Designing a minibinder against a bacterial leucine-rich repeat protein

The site poses a problem in polar chemistry. This patch of a leucine-rich repeat domain-containing protein from Pseudomonadota offers amides, histidines and charges of both signs, all of which already have water as a partner. A binder must repay them for the water it displaces. Every structure here, and every verdict on whether binding rises, falls or holds, comes from computation rather than measurement.

Target sequence: MATITALISALFLVSACESYDFTVNDKLVYTPKPLFSDFDTPDAALYECIKQGIIDAKITSASQLTSLNCSHAGIESLQGLSVFNGLSHLKLSSNKIRNLAEVAGISTLEELYLDDNVVVDPVPLYQLPALRLLDLTHNTTLQCPESSEFPVIESLQLPKHCG

Starting binder, 79 residues: MSELMKEFIRIAKEFFEKYAKDEKAGEILIERAEKYATDKQLHMIMNEIDRFADGEVNEETARKVARKAYRILGLEYEG

Folding the sequences together gives this model.
């Protein structure tokens, strides 16, 4: 117990504030910020994929996650995803996603892959002001959008029945 | 065989042949998966391979992914 504190405390003073580590041995050790963990998605496949993305990119706050690939993950629901409001590149290919309401809250999206899903209503995507690339191929139940619905679209890929 | 397993086999074969350069390791992984893998494990491996394609594609990174895939199914990769 006693050795945890030691010498290292002097180094913690440069940290400014919120975390202090009382390690017994002095020695000094900086405690890096913990990885971001304050999120919840009811879909377990989405939860695990995000968790792995946070680990791999060493994300300590939600807005730091700018790129996420959860393709082939077995995802059905995106509920809870919008807490990651810094996402610009999001790959969700080959899942079982139907409802896109959550994506409407991620205004930073520039590239979105939703190919090979079960999307029906594309309307939530119309609000995305920065969306330049959208892949909706192989969504056989999609209600077909017009390219004019997307403010800044540069690449729009639609399933065959929309052609 | 399920549609998920067919997709897994296709993705795993391509990965091990083209990127890991270890076709036999791919066959062993697929055989293990066919007998024992849950749907969750198949999805985990396929997602790891997809994420590999988004990053730096080289032999070292492919080997890391092969090790992760083996570990997910309770195997140890020696490449």
């Amino acid at each position: 117990m006693a050795t945890i504190t030691a010498l290292i405390s002097a180094l913690f003073l440069v940290s400014a504030c919120e975390s202090y580590d009382f390690t017994v041995n002095d020695k000094l050790v900086y405690t890096p910020k913990p990885l971001f963990s304050d999120f919840d998605t009811p879909d377990a496949a989405l939860y695990e994929c995000i968790k792995q993305g946070i680990i791999d990119a060493k994300i300590t706050s939600a807005s730091q996650l700018t790129s996420l690939n959860c393709s082939h993950a077995g995802i059905e629901s995106l509920q809870g995803l919008s807490v990651f409001n810094g996402l610009s590149h999001l790959k969700l290919s080959s899942n079982k996603i139907r409802n896109l309401a959550e994506v409407a809250g991620i205004s930073t999206l520039e590239e979105l892959y939703l190919d090979d899903n079960v999307v029906v209503d594309p309307v939530p995507l119309y609000q995305l002001p920065a969306l330049r690339l959208l892949d909706l191929t192989h969504n056989t139940t999609l209600q077909c959008p017009e390219s004019s619905e997307f403010p800044v679209i540069e690449s729009l890929q639609l399933p065959k029945h929309c052609g | 065989m399920s549609e998920l397993m067919k997709e897994f086999i296709r993705i795993a074969k391509e990965f091990f042949e083209k990127y890991a350069k270890d076709e036999k390791a791919g066959e062993i992984l697929i055989e293990r998966a066919e007998k024992y893998a849950t749907d969750k494990q198949l999805h985990m491996i396929m997602n790891e391979i997809d994420r590999f394609a988004d990053g730096e594609v080289n032999e070292e990174t492919a080997r890391k992914v092969a090790r992760k895939a083996y570990r997910i199914l309770g195997l140890e990769y020696e490449g």

The starting model docks mainly through the binder's helix 3. Its H43 hydrogen-bonds to the backbone of target loop residue H72, and its N47 to the backbone of target N69 and S71. Binder M46 and D50 also meet H72, as does I11 from helix 1. Binder R51 forms a salt bridge with D56 in a target helix, and binder D54 forms one with K91 in a target strand.

Each round changes the parent, meaning the best design so far. All changes are in the binder.

Q: Round 1. With I11→N and R51→H, is predicted binding tightened or loosened?

A: Greatly loosened, by the look of it. In the parent, I11 rests on target H72, while R51 lies against target Q52 and N69 and pairs with D56. The variant finds no reliable docking position. Histidine is shorter than arginine and mostly neutral, so it probably cannot keep the salt bridge, though the polar N11 may contribute too.

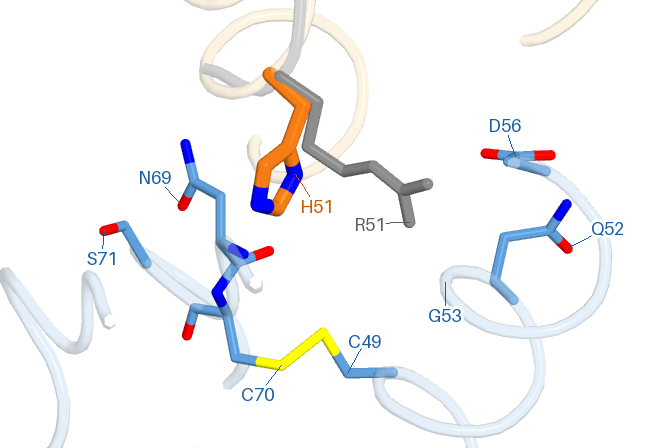
R51→H near target Q52, D56 and N69, overlaid on the parent's pose, with the old side chain gray, the new one orange and target residues blue. Here and below, any dashes link polar atoms that lie close in one sampled model; the discussion ignores those that don't recur across predictions.

Q: Round 2. Is the variant with E48→K and R51→F predicted to be better, worse or tied?

A: Much worse. Binder E48, on helix 3, only grazes target Q52, so suspicion falls mainly on R51→F. Phenylalanine offers bulk but no charge to answer target D56. The model settles on no convincing complex.

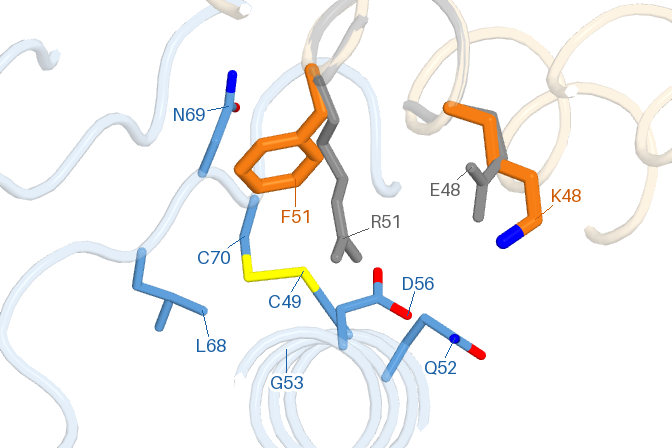
E48→K and R51→F near target Q52, D56 and N69, overlaid on the parent's pose.

Q: Round 3. Would you expect E7→R with N47→D to loosen the binder's hold?

A: Yes, the predicted hold loosens sharply. E7, on helix 1, merely brushes target H72, whereas N47 bonds to the target backbone at N69 and S71. Aspartate has asparagine's shape but cannot donate a hydrogen bond from its side chain. That may be why docking becomes uncertain, although the changes are not separated.

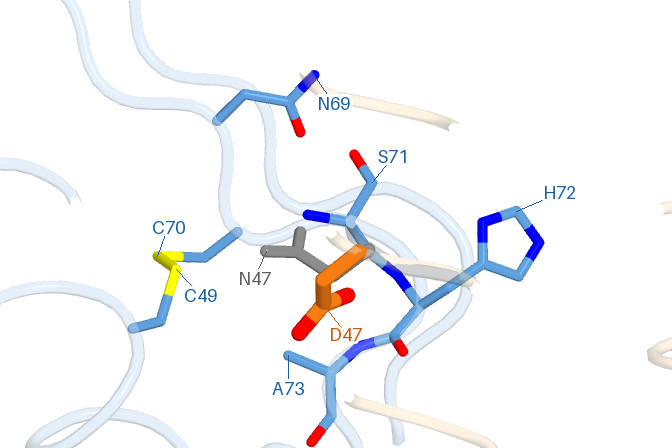
N47→D near target N69, C70 and S71, overlaid on the parent's pose.

Q: Round 4. Should E48→L be considered a gain-of-binding variant?

A: Yes, it gains predicted binding and becomes the parent. Binder E48 has only a glancing contact with target Q52, and L48 has no lasting contact at all. Elsewhere, binder E7 gains a hydrogen bond to target H72, binder K40 meets the target's own E48, and binder D50 leaves target S71. The benefit seems indirect: leucine favors helices, and removing an acid may ease the approach to the target's acidic residues.

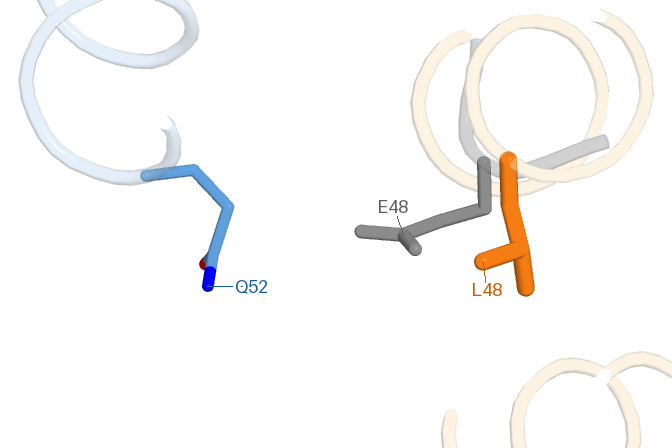
E48→L beside target Q52.

Q: Round 5. With H43→R and V57→Q, is the binder predicted to become less sticky?

A: Yes, less sticky in the model. R43 still lies along target H72, A73 and G74, but it loses histidine's backbone hydrogen bond and brings a positive charge near target K96. Binder position 57, in a loop, stays off the target with either residue. Binder D50 picks up contacts with target S71 and K91, while binder K40 loses its contact. Either change could be responsible, so the L48 parent stays.

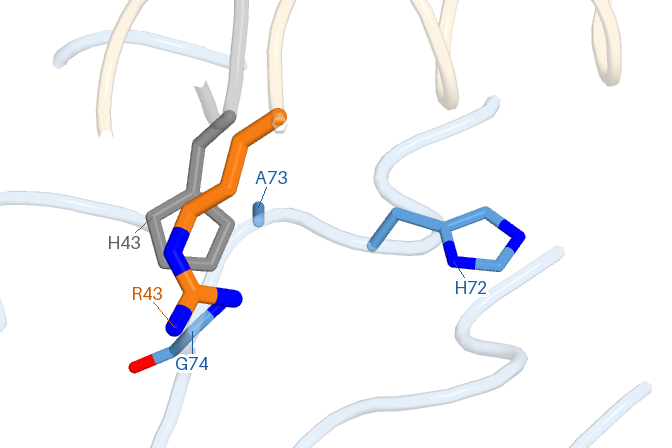
H43→R beside target H72, A73 and G74.

Q: Round 6. Does M46→H tighten or loosen predicted binding?

A: It loosens it severely, by the look of it. In the parent, M46 presses against target H72; with histidine there, no dependable complex emerges. This change comes alone, so the position itself matters. Flexible, nonpolar methionine can probably mold to the target's ring in a way that a stiff, polar ring cannot.

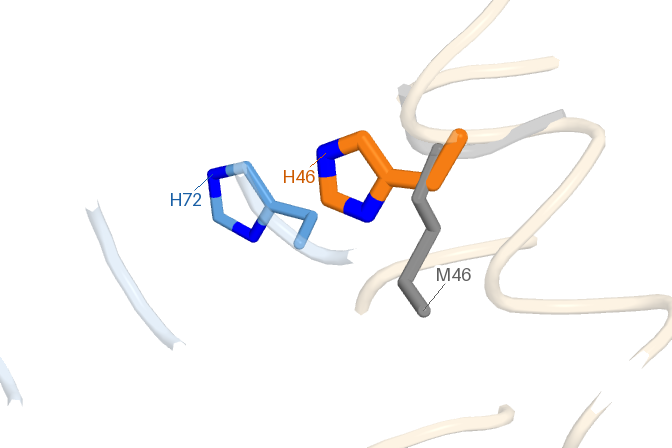
M46→H beside target H72.

Q: Round 7. How would you tag the prediction for R51→K with D54→N: better, worse or tie?

A: Worse, by a wide margin. The parent's R51 pairs with target D56, and its D54 bonds to target N69 and pairs with K91. Lysine keeps the charge but lacks arginine's broad hydrogen-bonding head, while asparagine keeps the shape but drops the charge. Mild as each looks, together they leave the binder without a clear placement.

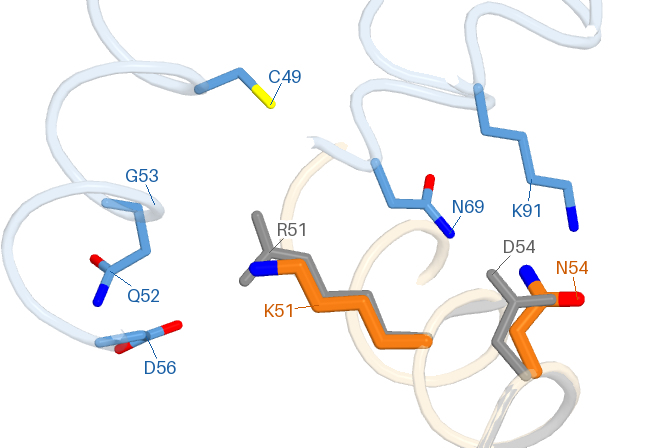
R51→K and D54→N near target D56, N69 and K91, overlaid on the parent's pose.

Q: Round 8. Would you expect D50→N with D54→R to loosen the binder's grip?

A: Yes, the modelled grip loosens drastically. In this parent, both aspartates hydrogen-bond to target N69 and form salt bridges with target K91. Neutralizing one and reversing the other leaves that lysine facing a positive charge, a plausible reason that no credible docking survives.

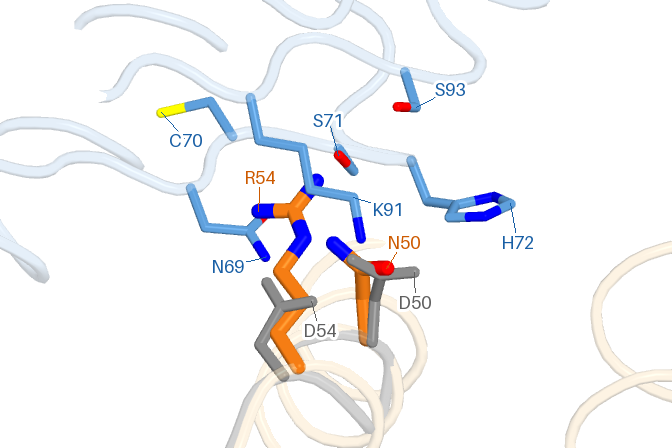
D50→N and D54→R near target N69, H72 and K91, overlaid on the parent's pose.

Q: Round 9. Does D50→L with R51→L count as a gain-of-binding variant?

A: No, it loses a great deal of predicted binding. These helix 3 neighbors pair with target K91 and D56 respectively. Leucines could cover those charges but could not compensate them, which may explain why the model cannot place the binder with confidence.

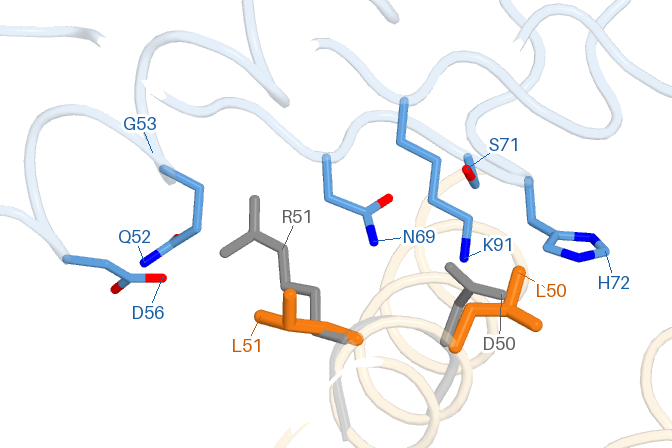
D50→L and R51→L near target D56, N69 and K91, overlaid on the parent's pose.

Q: Round 10. Do I11→R and R51→V make the binder less sticky in the model?

A: Yes, the prediction is far less sticky, and the docking is unresolved. I11 hardly reaches target H72 in this parent, so R51→V is the likelier cause. Valine is short, uncharged and a poor helix former, with no way to pair with target D56.

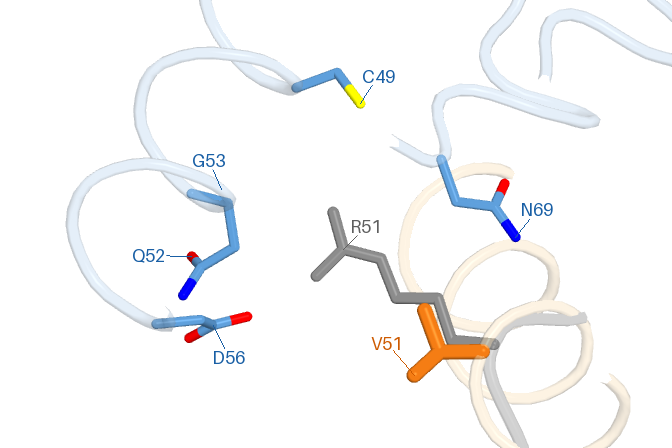
R51→V near target Q52, D56 and N69, overlaid on the parent's pose.

Q: Round 11. With H43→R and A53→L, is predicted binding tightened or loosened?

A: Tightened, by the look of it, and both changes pass into the new parent. R43 again gives up the backbone bond and sits near target K96, resting on H72 and A73. Binder position 53, on helix 3, has no persistent target contact before or after. Binder D50 regains target S71, binder K40 again loses its contact, and binder D54 trades its salt bridge with target K91 for a hydrogen bond to target H89.

Since R43 also appears in round 5, the accompanying change seems to decide the result. L53 may adjust how the helix sits, but it is never tested alone.

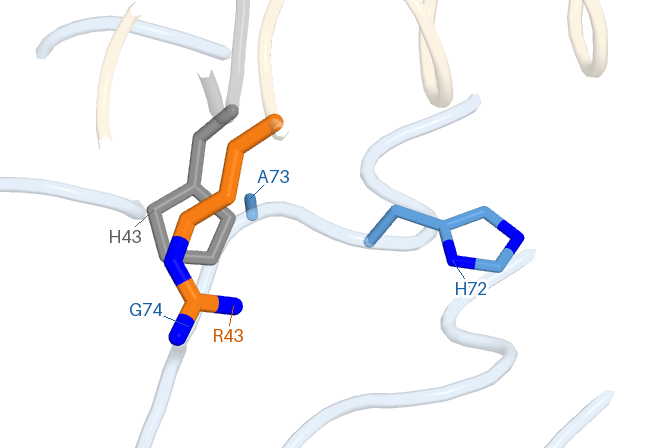
H43→R beside target H72, A73 and G74.

Q: Round 12. Is R43→Y with D50→Y predicted to be better, worse or tied?

A: Far worse. Y43 keeps to the target's H72 loop and removes the like charge near K96. Y50, however, touches only target H72, losing aspartate's hydrogen bond to N69, contact with S71 and salt bridge with K91. Binder N47 loses a bond to target N69, and binder D54 switches from H89 back to K91. The damage probably centers on position 50.

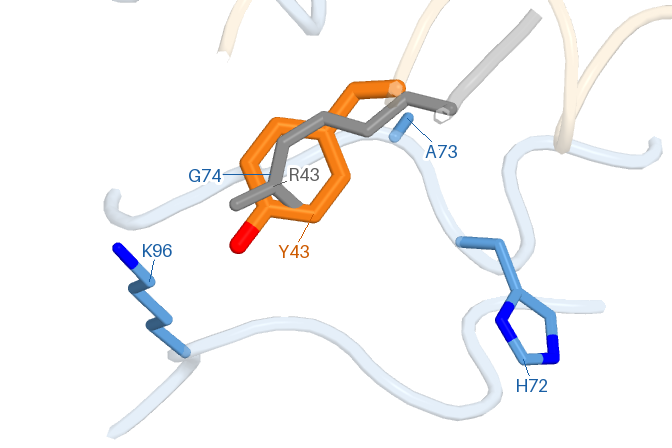
R43→Y beside target H72, A73, G74 and K96.

Q: Round 13. Would you expect E7→D with R71→E to loosen the binder's hold?

A: No, the predicted hold tightens, and this variant becomes the parent. Binder E7 sits near target D116, acid beside acid, and the shorter D7 withdraws from the target. Binder position 71, on helix 4, makes no regular contact with either charge. Relief of repulsion is a reasonable inference, though the credit cannot be divided.

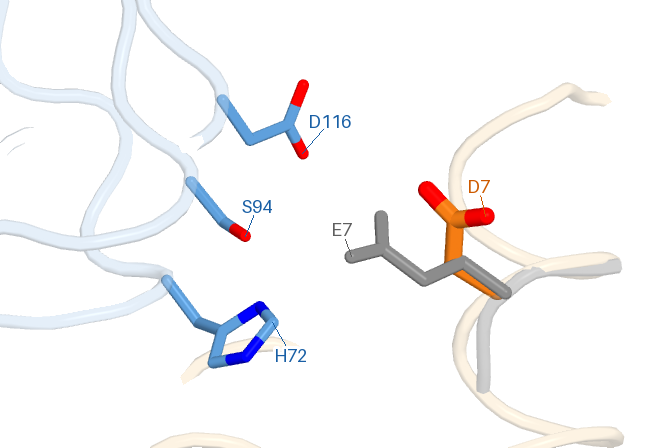
E7→D near target H72, S94 and D116.

Q: Round 14. Should M46→L with D50→H be considered a gain-of-binding variant?

A: No, predicted binding falls steeply, with no trustworthy pose. Leucine stays nonpolar but is branched, and may fit target H72 less well than methionine. H50 removes the negative charge that pairs with target K91. Because the two come together, leucine's own effect remains unknown.

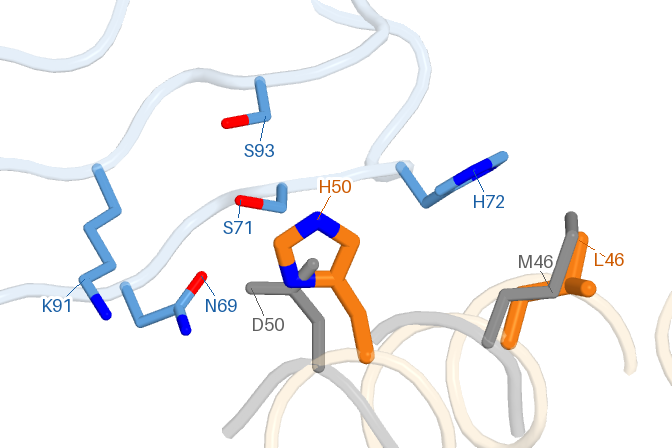
M46→L and D50→H near target N69, H72 and K91.

Q: Round 15. With D50→Y and R51→V, is the binder expected to become less sticky?

A: Yes, much less sticky in the model. Both residues touch target N69 in the parent, and their replacements can form neither the K91 nor the D56 salt bridge. That loss probably explains why the binder finds no definite seat.

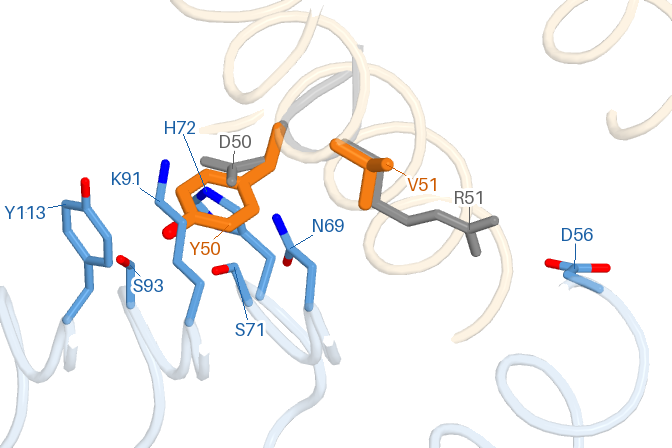
D50→Y and R51→V near target D56, N69 and K91, overlaid on the parent's pose.

Q: Round 16. With D50→E, is predicted binding tightened or loosened?

A: Greatly loosened, by the look of it. E50 keeps its contact with target H72 but loses N69, S71 and K91. Binder N47 and D54 lose bonds to target N69 and H89 respectively. D54 pairs with K91 again and binder I11 settles on H72, without making up the loss. The charge is unchanged, so a single extra methylene apparently puts the carboxylate out of register.

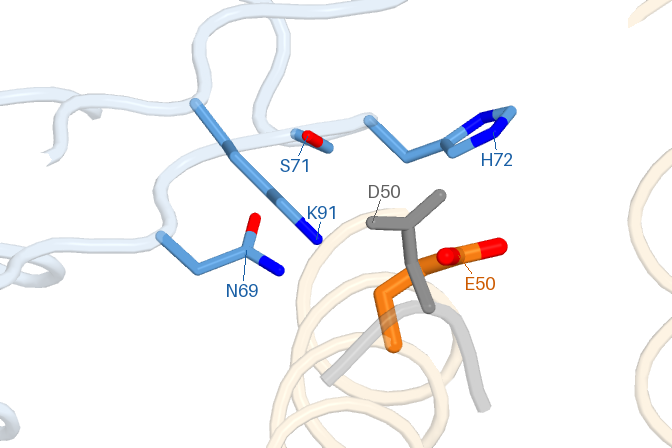
D50→E beside target N69, S71, H72 and K91.

The best design is the round 13 variant, carrying E7→D, H43→R, E48→L, A53→L and R71→E. Its modelled interface is confident, and it is predicted to bind far better than the start.

Final binder: MSELMKDFIRIAKEFFEKYAKDEKAGEILIERAEKYATDKQLRMIMNLIDRFLDGEVNEETARKVARKAYEILGLEYEG

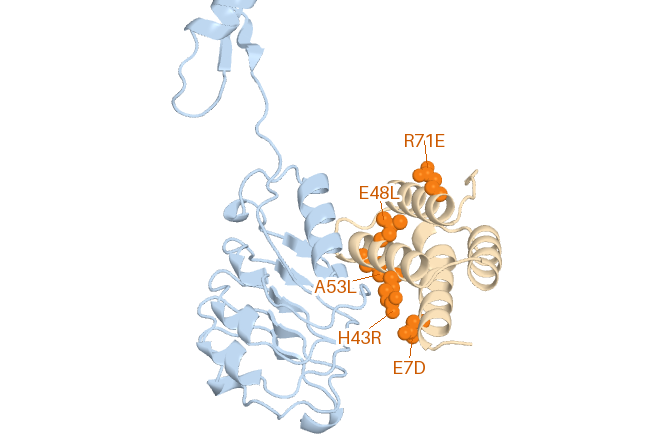
The final complex, with the target pale blue, the binder pale orange and side chains that differ from the start as orange spheres.

The predictions favor a precisely spaced, largely polar face on the binder's helix 3. Position 50 wants aspartate, which reaches target N69, S71, H72 and K91; even glutamate fares poorly. Position 46 favors methionine against target H72. The predictions also support R51 for target D56, N47 for the target backbone at N69 and S71, and D54 for target N69 and H89, though these are only ever changed in pairs. Position 43 can accommodate histidine or arginine along the target's H72 loop.

The predicted gains come from around this core, in designs with leucine at binder positions 48 and 53 and a shorter acid at position 7, clear of target D116. Avoid stripping the core's charges, replacing its polar groups with nonpolar bulk, or assuming that a similar side chain will fit the same spot.